# A minibinder for a deazaflavin-dependent oxidoreductase

Our target was a nitroreductase family deazaflavin-dependent oxidoreductase from Anaerolineae. The site combined largely hydrophobic helices with neighboring strands and loops.

Target sequence: MTKNVKSPTGLSRLLWRAPIWLYRFNLGWMLTGRMMLINHIGRKSGQPRQNVVEVARYDPATNTRYVCSGFGKQSHWYRNLEAHPDITIQTAGKKLAVHAKLLSPDESADEMQRYVEHNPNVIKGLLNIVGYEVPNSMDGYRQLARDHMPFVAFIPR

Starting minibinder, 93 residues: MERVVLLFISSLLSYRYFGMTTDDFVEFAKENGVSEKDIEAYEKVIESILNDPELKKQYERLKNLLRTDPSLTIEEAITLIVPFLEGVFDKMN

Predicted structure:
């Protein structure tokens, strides 16, 4: 195990500013719309809720954003969108009114295939962290999306 | 919420690239002007993770991957962190 950086003490603090750069880099992700906040409504409570999601795909022609429900159909935010699909999102420095369209199993499979093709190095890690068995074929990834990991399209309204 | 998300991601990136523990990151953040309110919100997220056995397991898997896979780019690391945080916020409250 190697030590890289310790908490700065005294004057050495001025020399170890690299974690600030990491903060600025990930702020750039928020400002460029690669992640977004979803302002959803609790289906039982009626209370406003907020979550953060990665934008899996952005279609500039329709200004539509696609998000995978990584924890599946049982996640509260997904089920809340079933009940109350007309919501707002916050991304790229702005707040947008959208309709949340829950994609069909076949549409979700298409989006998953696209995601795997664009993110081949990370998808296995994502599945392992969540606890899914990693498929050994594209058909396996597509079926995982059909059965367990639906996509949502956030369409401007 | 935006500031807490950014703090959480930054703490895990600092763990990956500099070996900073959560305690090291909190000390660093205080020294660099992060408000007590934002630090408390960040610590509440950490506490929620550690008090949920399934989230704790996922968190440990994430930290292990971030520490042991040198091939991940910073963008790929963030791509691993955000869905985990989605799961955390989905369970909180």
């Amino acid at each position: 195990m190697t030590k890289n950086v310790k908490s700065p003490t005294g004057l050495s603090r001025l020399l170890w500013r690299a974690p600030i750069w990491l903060y600025r880099f990930n702020l750039g992700w928020m400002l460029t719309g690669r992640m977004m906040l979803i302002n959803h409504i609790g289906r039982k409570s009626g209370q406003p809720r907020q979550n953060v999601v990665e934008v899996a795909r952005y279609d500039p022609a329709t200004n539509t954003r696609y998000v995978c429900s990584g924890f599946g159909k049982q996640s509260h935010w997904y089920r809340n969108l079933e009940a109350h699909p007309d919501i707002t999102i916050q991304t790229a420095g702005k707040k947008l009114a959208v309709h949340a369209k829950l994609l069909s199993p076949d549409e979700s499979a298409d989006e998953m295939q696209r995601y795997v093709e664009h993110n081949p190095n990370v998808i296995k890690g994502l599945l392992n962290i969540v606890g899914y068995e990693v498929p050994n074929s594209m058909d396996g990834y597509r079926q995982l999306a059909r059965d367990h990991m639906p996509f949502v399209a956030f369409i401007p309204r | 919420m935006e500031r807490v998300v950014l703090l959480f991601i930054s703490s895990l990136l600092s763990y990956r690239y500099f070996g900073m523990t959560t305690d090291d990151f909190v000390e660093f953040a205080k020294e660099n002007g992060v408000s007590e309110k934002d630090i408390e919100a960040y610590e509440k997220v950490i506490e929620s993770i550690l008090n949920d056995p399934e989230l704790k397991k996922q968190y440990e898997r994430l930290k292990n991957l971030l520490r042991t896979d040198p091939s991940l780019t910073i963008e790929e690391a963030i791509t691993l962190i955000v869905p985990f945080l989605e799961g955390v916020f989905d369970k909180m409250n």

Every structure and binding outcome here was computed, and none was measured. Each step mutated the running best binder, leaving the target unchanged.

## Step 1: F18Y, V82A, L85I, G87L

Given these mutations, the variant was expected to bind far more weakly than the starting design. Shrinking binder V82 removed its contact with target V53, while binder L6 and I9 lost their packing. Those losses may have outweighed new contacts with target W16 and F71.

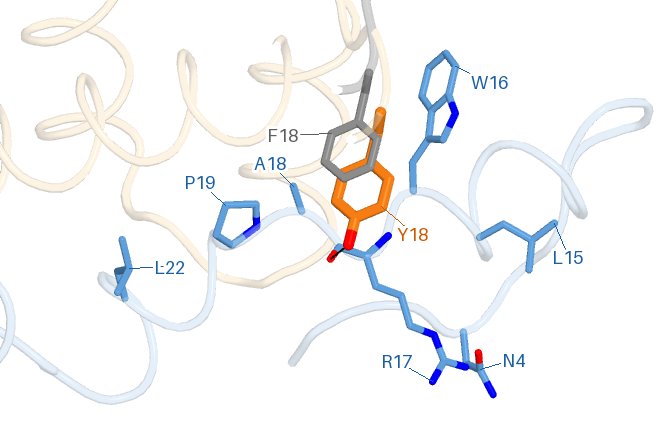
F18Y near target W16 and P19, with the old side chain gray, the new one orange and target residues blue. Throughout, dashed lines are the polar contacts of just the one model drawn; the text goes by what most predictions agree on, which may be fewer bonds.

## Step 2: Q58L, P83F, N93D

The binder with these mutations was predicted to outbind the starting design, and became the running best. Its L58 kept target I129 and added F71. Where proline had packed only against target L126, binder F83 also reached target G70 and V122. Greater hydrophobic burial probably helped, though no mutation was tested alone.

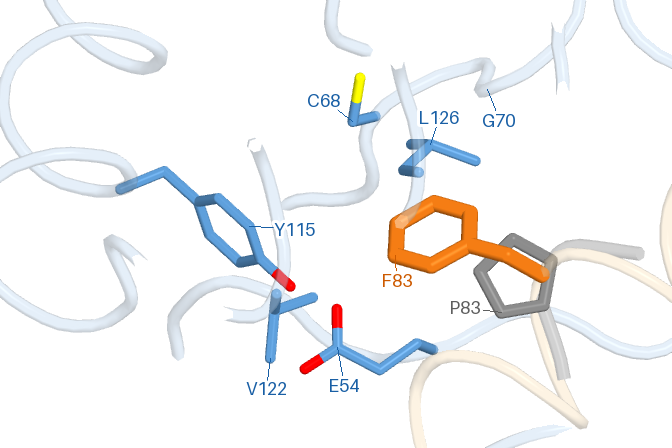
P83F with target G70, V122 and L126.

## Step 3: M20L, N32K, T79S, D93N

Against the running best, the predicted advantage went to this variant, so its mutations were carried forward. Binder S79 gained a hydrogen bond to target E54, and the restored N93 made one to the backbone of target Q50. Binder L20 traded target P19 for W16, while K32 gave up a hydrogen bond to target R17. The new bonds may have more than compensated.

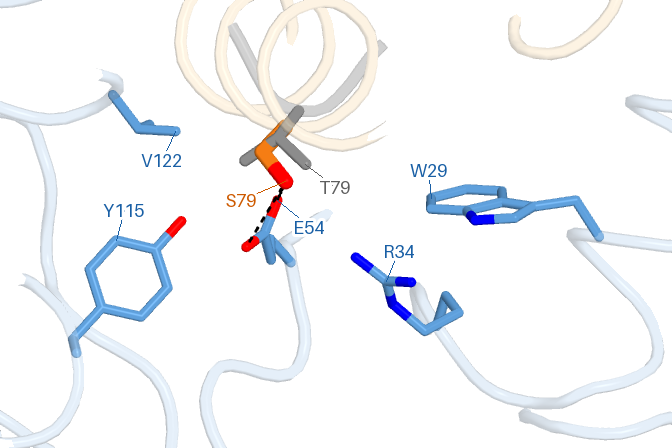
T79S with target E54 and V122.

## Step 4: I9F, R61F, E76I

Given these three mutations, binding was expected to fall far short of the running best. Binder R61 had hydrogen-bonded to the backbone of target I129, and binder E76 to both backbone and side chain of target N121. Hydrophobic side chains could not supply those bonds, a likely reason for the drop.

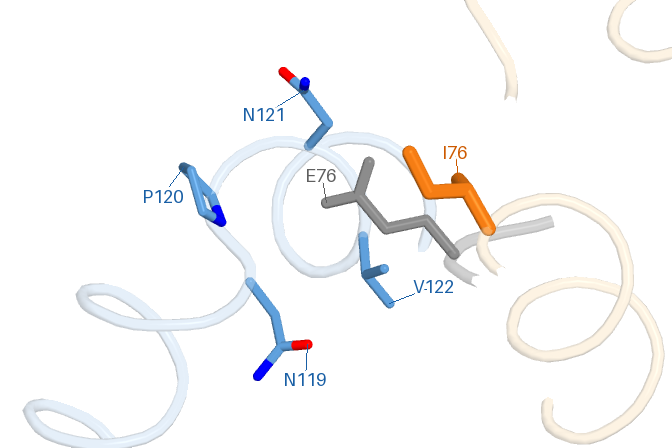
E76I with target N119, N121 and V122.

## Step 5: E2D, L13R, E76H, E86A

This binder underperformed the running best in the predictions. Its H76 lacked the bonds to target N121. Its A86 kept a backbone bond to target N51, but lost hydrogen bonds to target G70 and W77 along with its packing. Either loss could have mattered.

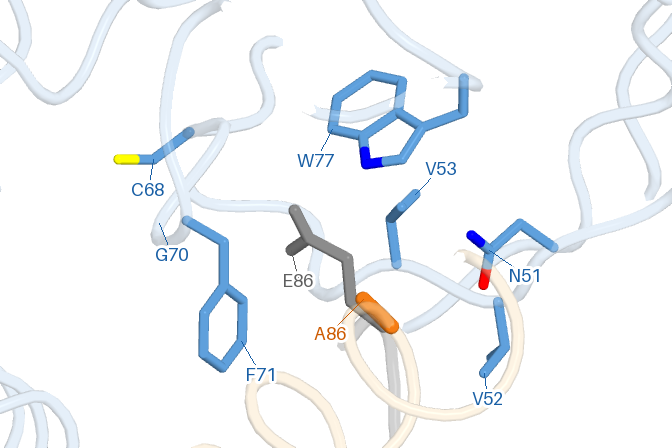
E86A with target N51, G70 and W77.

## Step 6: I9M, L65F, L85H, E86G

Here the computed advantage lay with the running best. Glycine at binder position 86 retained only the backbone bond to target N51, and binder L58 came away from target F71 and V130. Glycine also tends to destabilize helices, which may have added to the cost.

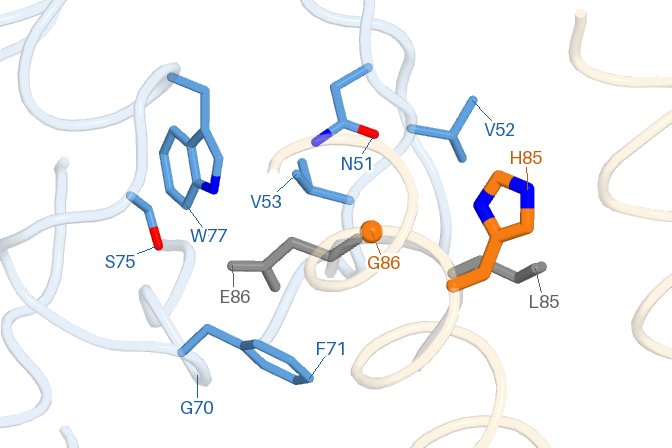
E86G and L85H with target N51, V52 and W77.

## Step 7: L6I, F18L, G87A

Given these mutations, the variant was expected to roughly equal the running best, and was not kept. Binder I6 retained only target Y23, binder L18 shifted to target W16 and P19, and binder A87 met target F71. The gains and losses in packing apparently balanced.

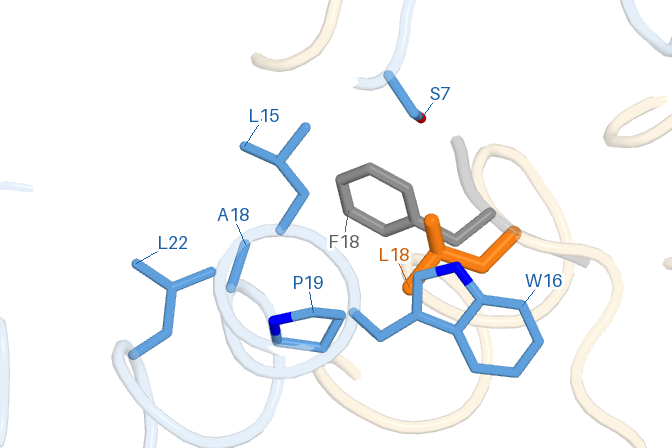
F18L with target L15, W16 and P19.

## Step 8: L13E, E31L, L62K

The binder carrying this trio was predicted to underperform the running best by a wide margin. Its E13 lay against target L22, and its K62 against target I129. Pressing charges onto hydrophobic side chains was probably costly, and binder S71 and L72 also lost hold of target N121.

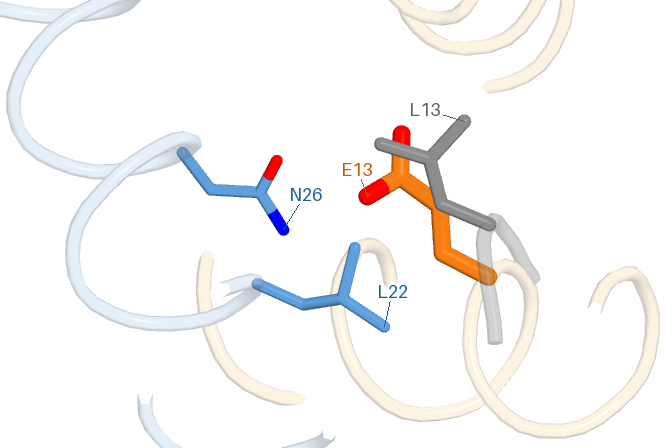
L13E with target L22 and N26.

## Step 9: F18R, L65V, L72R, L85I

Between this variant and the running best, the prediction favored the running best. Binder F18 had nestled against target L15, A18 and L22, whereas arginine only grazed the surface. The shorter binder V65 drew back from target G125. Reduced packing was a plausible cause, despite new hydrogen bonds elsewhere.

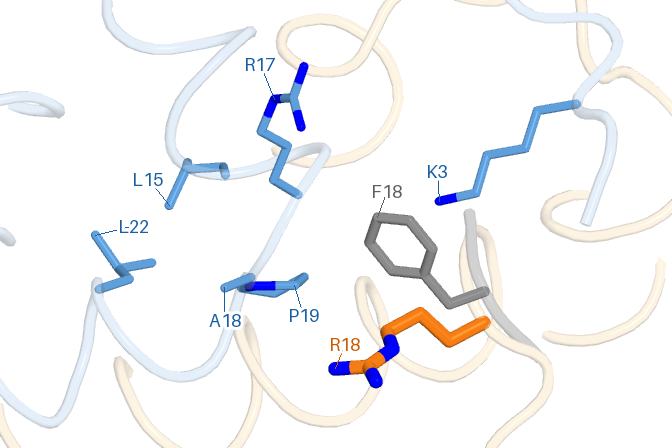
F18R with target L15, A18 and L22.

## Step 10: L6F, I9N, S10E, F28S

Given these mutations, binding was expected to stay about level, so the running best stood. The binder shifted on the target: its F6 and N9 met target L31, its E10 formed a salt bridge with target R24, and its S28 hydrogen-bonded to target W21. This region seemed to accept more than one arrangement.

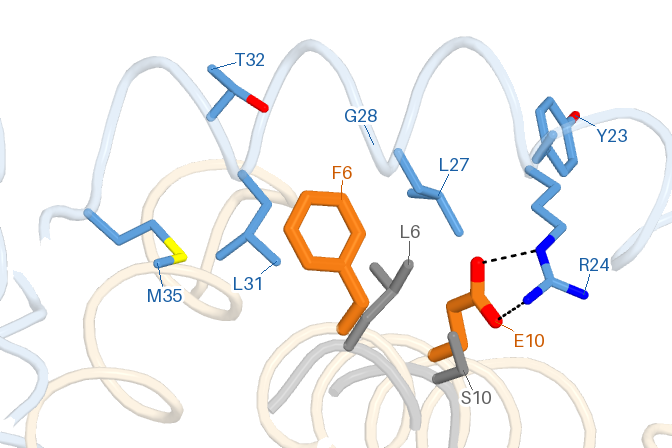
L6F and S10E with target R24, G28 and L31.

## Step 11: E2L, L6I, I74L, L85I

The binder with these mutations roughly matched the running best in modelled binding and was set aside. Its positions 2 and 6 shed contacts, while its L74 picked up target M30 and its I85 target V52. Packing appeared to be merely redistributed.

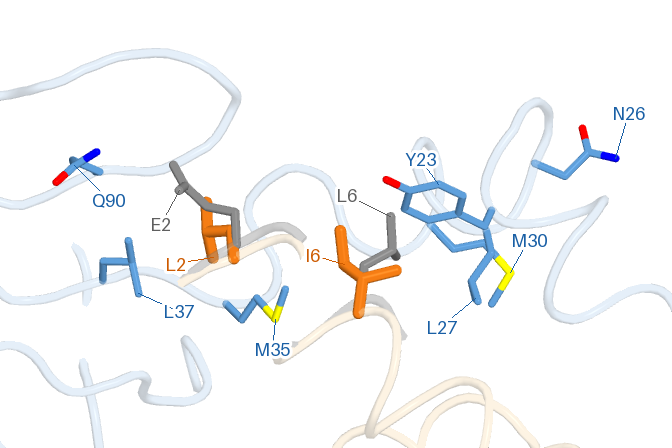
L6I and E2L with target Y23, M30 and L37.

## Step 12: R3M, L13N, S79W

The predicted advantage in this comparison went to the running best. Binder W79 reached target W29 and N119, but lost serine's hydrogen bond to target E54. Binder S71 also lost its bond to target N121, suggesting that the bulky ring disturbed the nearby fit.

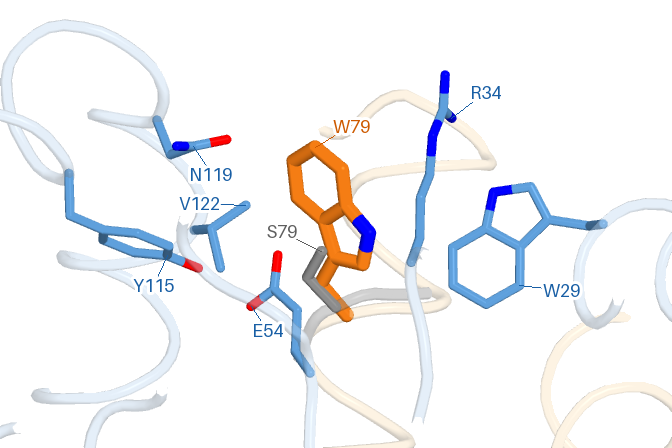
S79W with target W29, E54 and N119.

## Step 13: E2Q, E31N, N93L

Given these mutations, the variant was expected to bind about as well as the running best, which stayed. Binder Q2 still touched target L37, position 31 made no lasting contact, and binder L93 bonded through its backbone to target R49, replacing the bond to Q50. These positions looked tolerant.

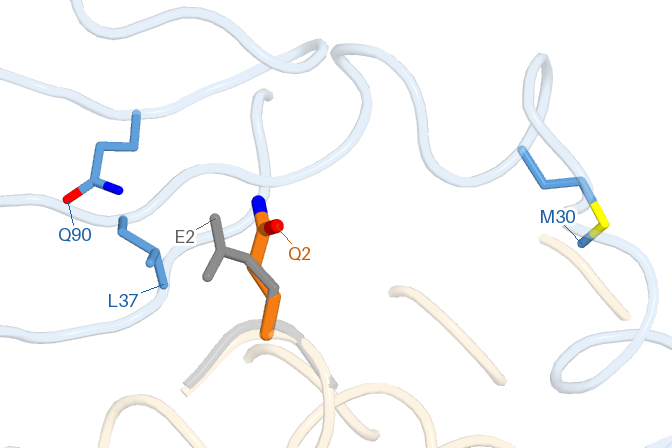
E2Q with target M30 and L37.

## Step 14: L58Y, L62G, L65I, L80W

This binder was computed to underperform the running best. Its Y58 and W80 both gained contact with target I129, but its G62 and I65 now only brushed the target. The added aromatic bulk apparently could not make up for the lost leucine packing, or for a glycine within a helix.

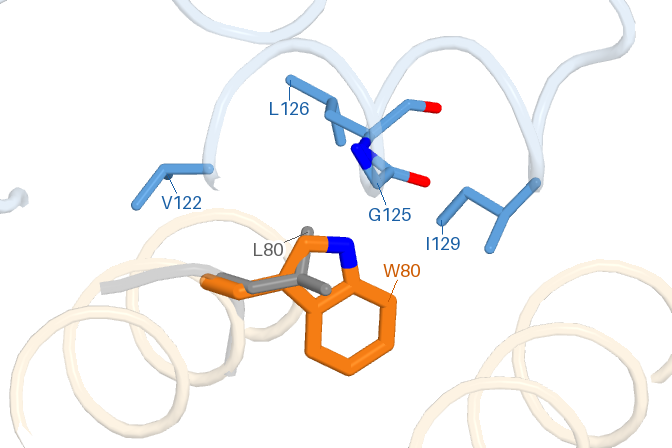
L80W with target G125, L126 and I129.

## Step 15: K32N, L58I, S71K, E86Q

This variant versus the running best was a predicted tie, and nothing was carried forward. Binder Q86 preserved all of glutamate's contacts, including hydrogen bonds to target G70 and W77. Recall that alanine and glycine had lost those: shape and hydrogen bonding probably mattered more here than charge.

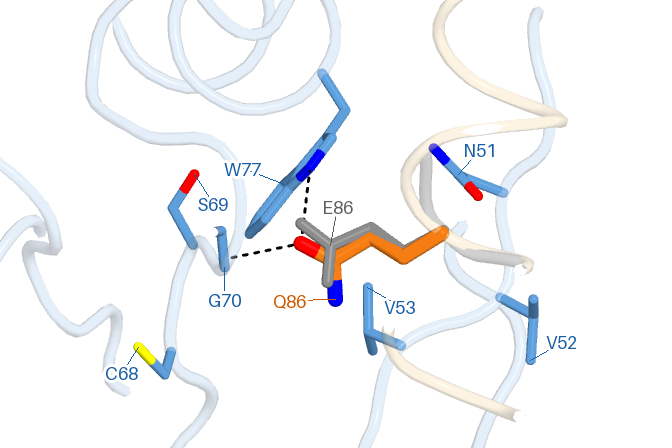
E86Q with target V53, G70 and W77.

## Step 16: L72Q, E75K, E76Q

Given these mutations, binding was expected to fall far below the running best. Binder K75 brought a positive charge close to target R34, a likely repulsion. And unlike glutamine at position 86, binder Q76 failed to keep glutamate's hydrogen bonds, here to target N121.

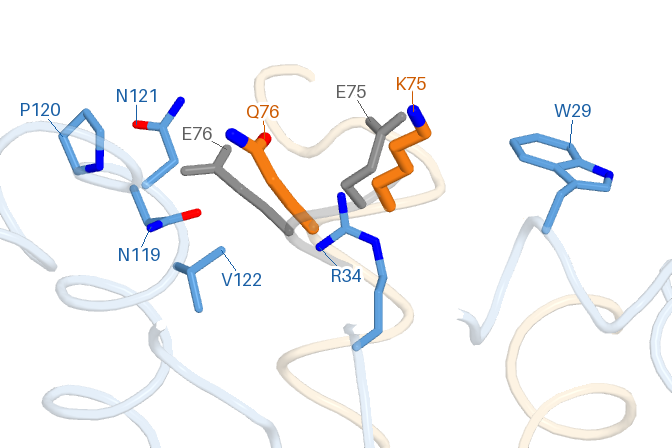
E76Q and E75K with target R34, N121 and V122.

## The overall best design

The best design came from step 3 and was predicted to bind far better than the start. It carried M20L, N32K, Q58L, T79S and P83F.

Final sequence: MERVVLLFISSLLSYRYFGLTTDDFVEFAKEKGVSEKDIEAYEKVIESILNDPELKKLYERLKNLLRTDPSLTIEEAISLIVFFLEGVFDKMN

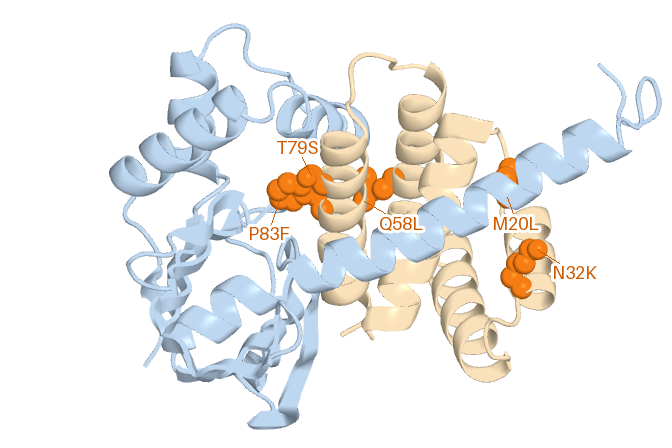
The final complex, with the target pale blue, the binder pale orange and side chains that differ from the start as orange spheres.

## What this target wanted

Because mutations always came in groups, these lessons remained inferences. The predictions favored an interface built around the binder's last helix. There, aromatic F83 packed among target C68, G70, Y115, V122, I123 and L126, supported by hydrophobic binder L80 and V82. Polar binder residues flanked this core: glutamate 76 for target N121, a small serine 79 for target E54, glutamate or glutamine 86 for target G70 and W77, and aspartate 90 for the backbone of target H76 and W77.

Elsewhere, the predictions favored aliphatic side chains at binder positions 58, 62 and 65, particularly leucine at the latter two, with arginine 61 bonding to the target backbone and phenylalanine or leucine at 18. They disfavored variants that stripped the hydrogen bonds from positions 76 or 86, put tryptophan at 79, set charges against the target's hydrophobic helices, or placed a positive charge beside target R34.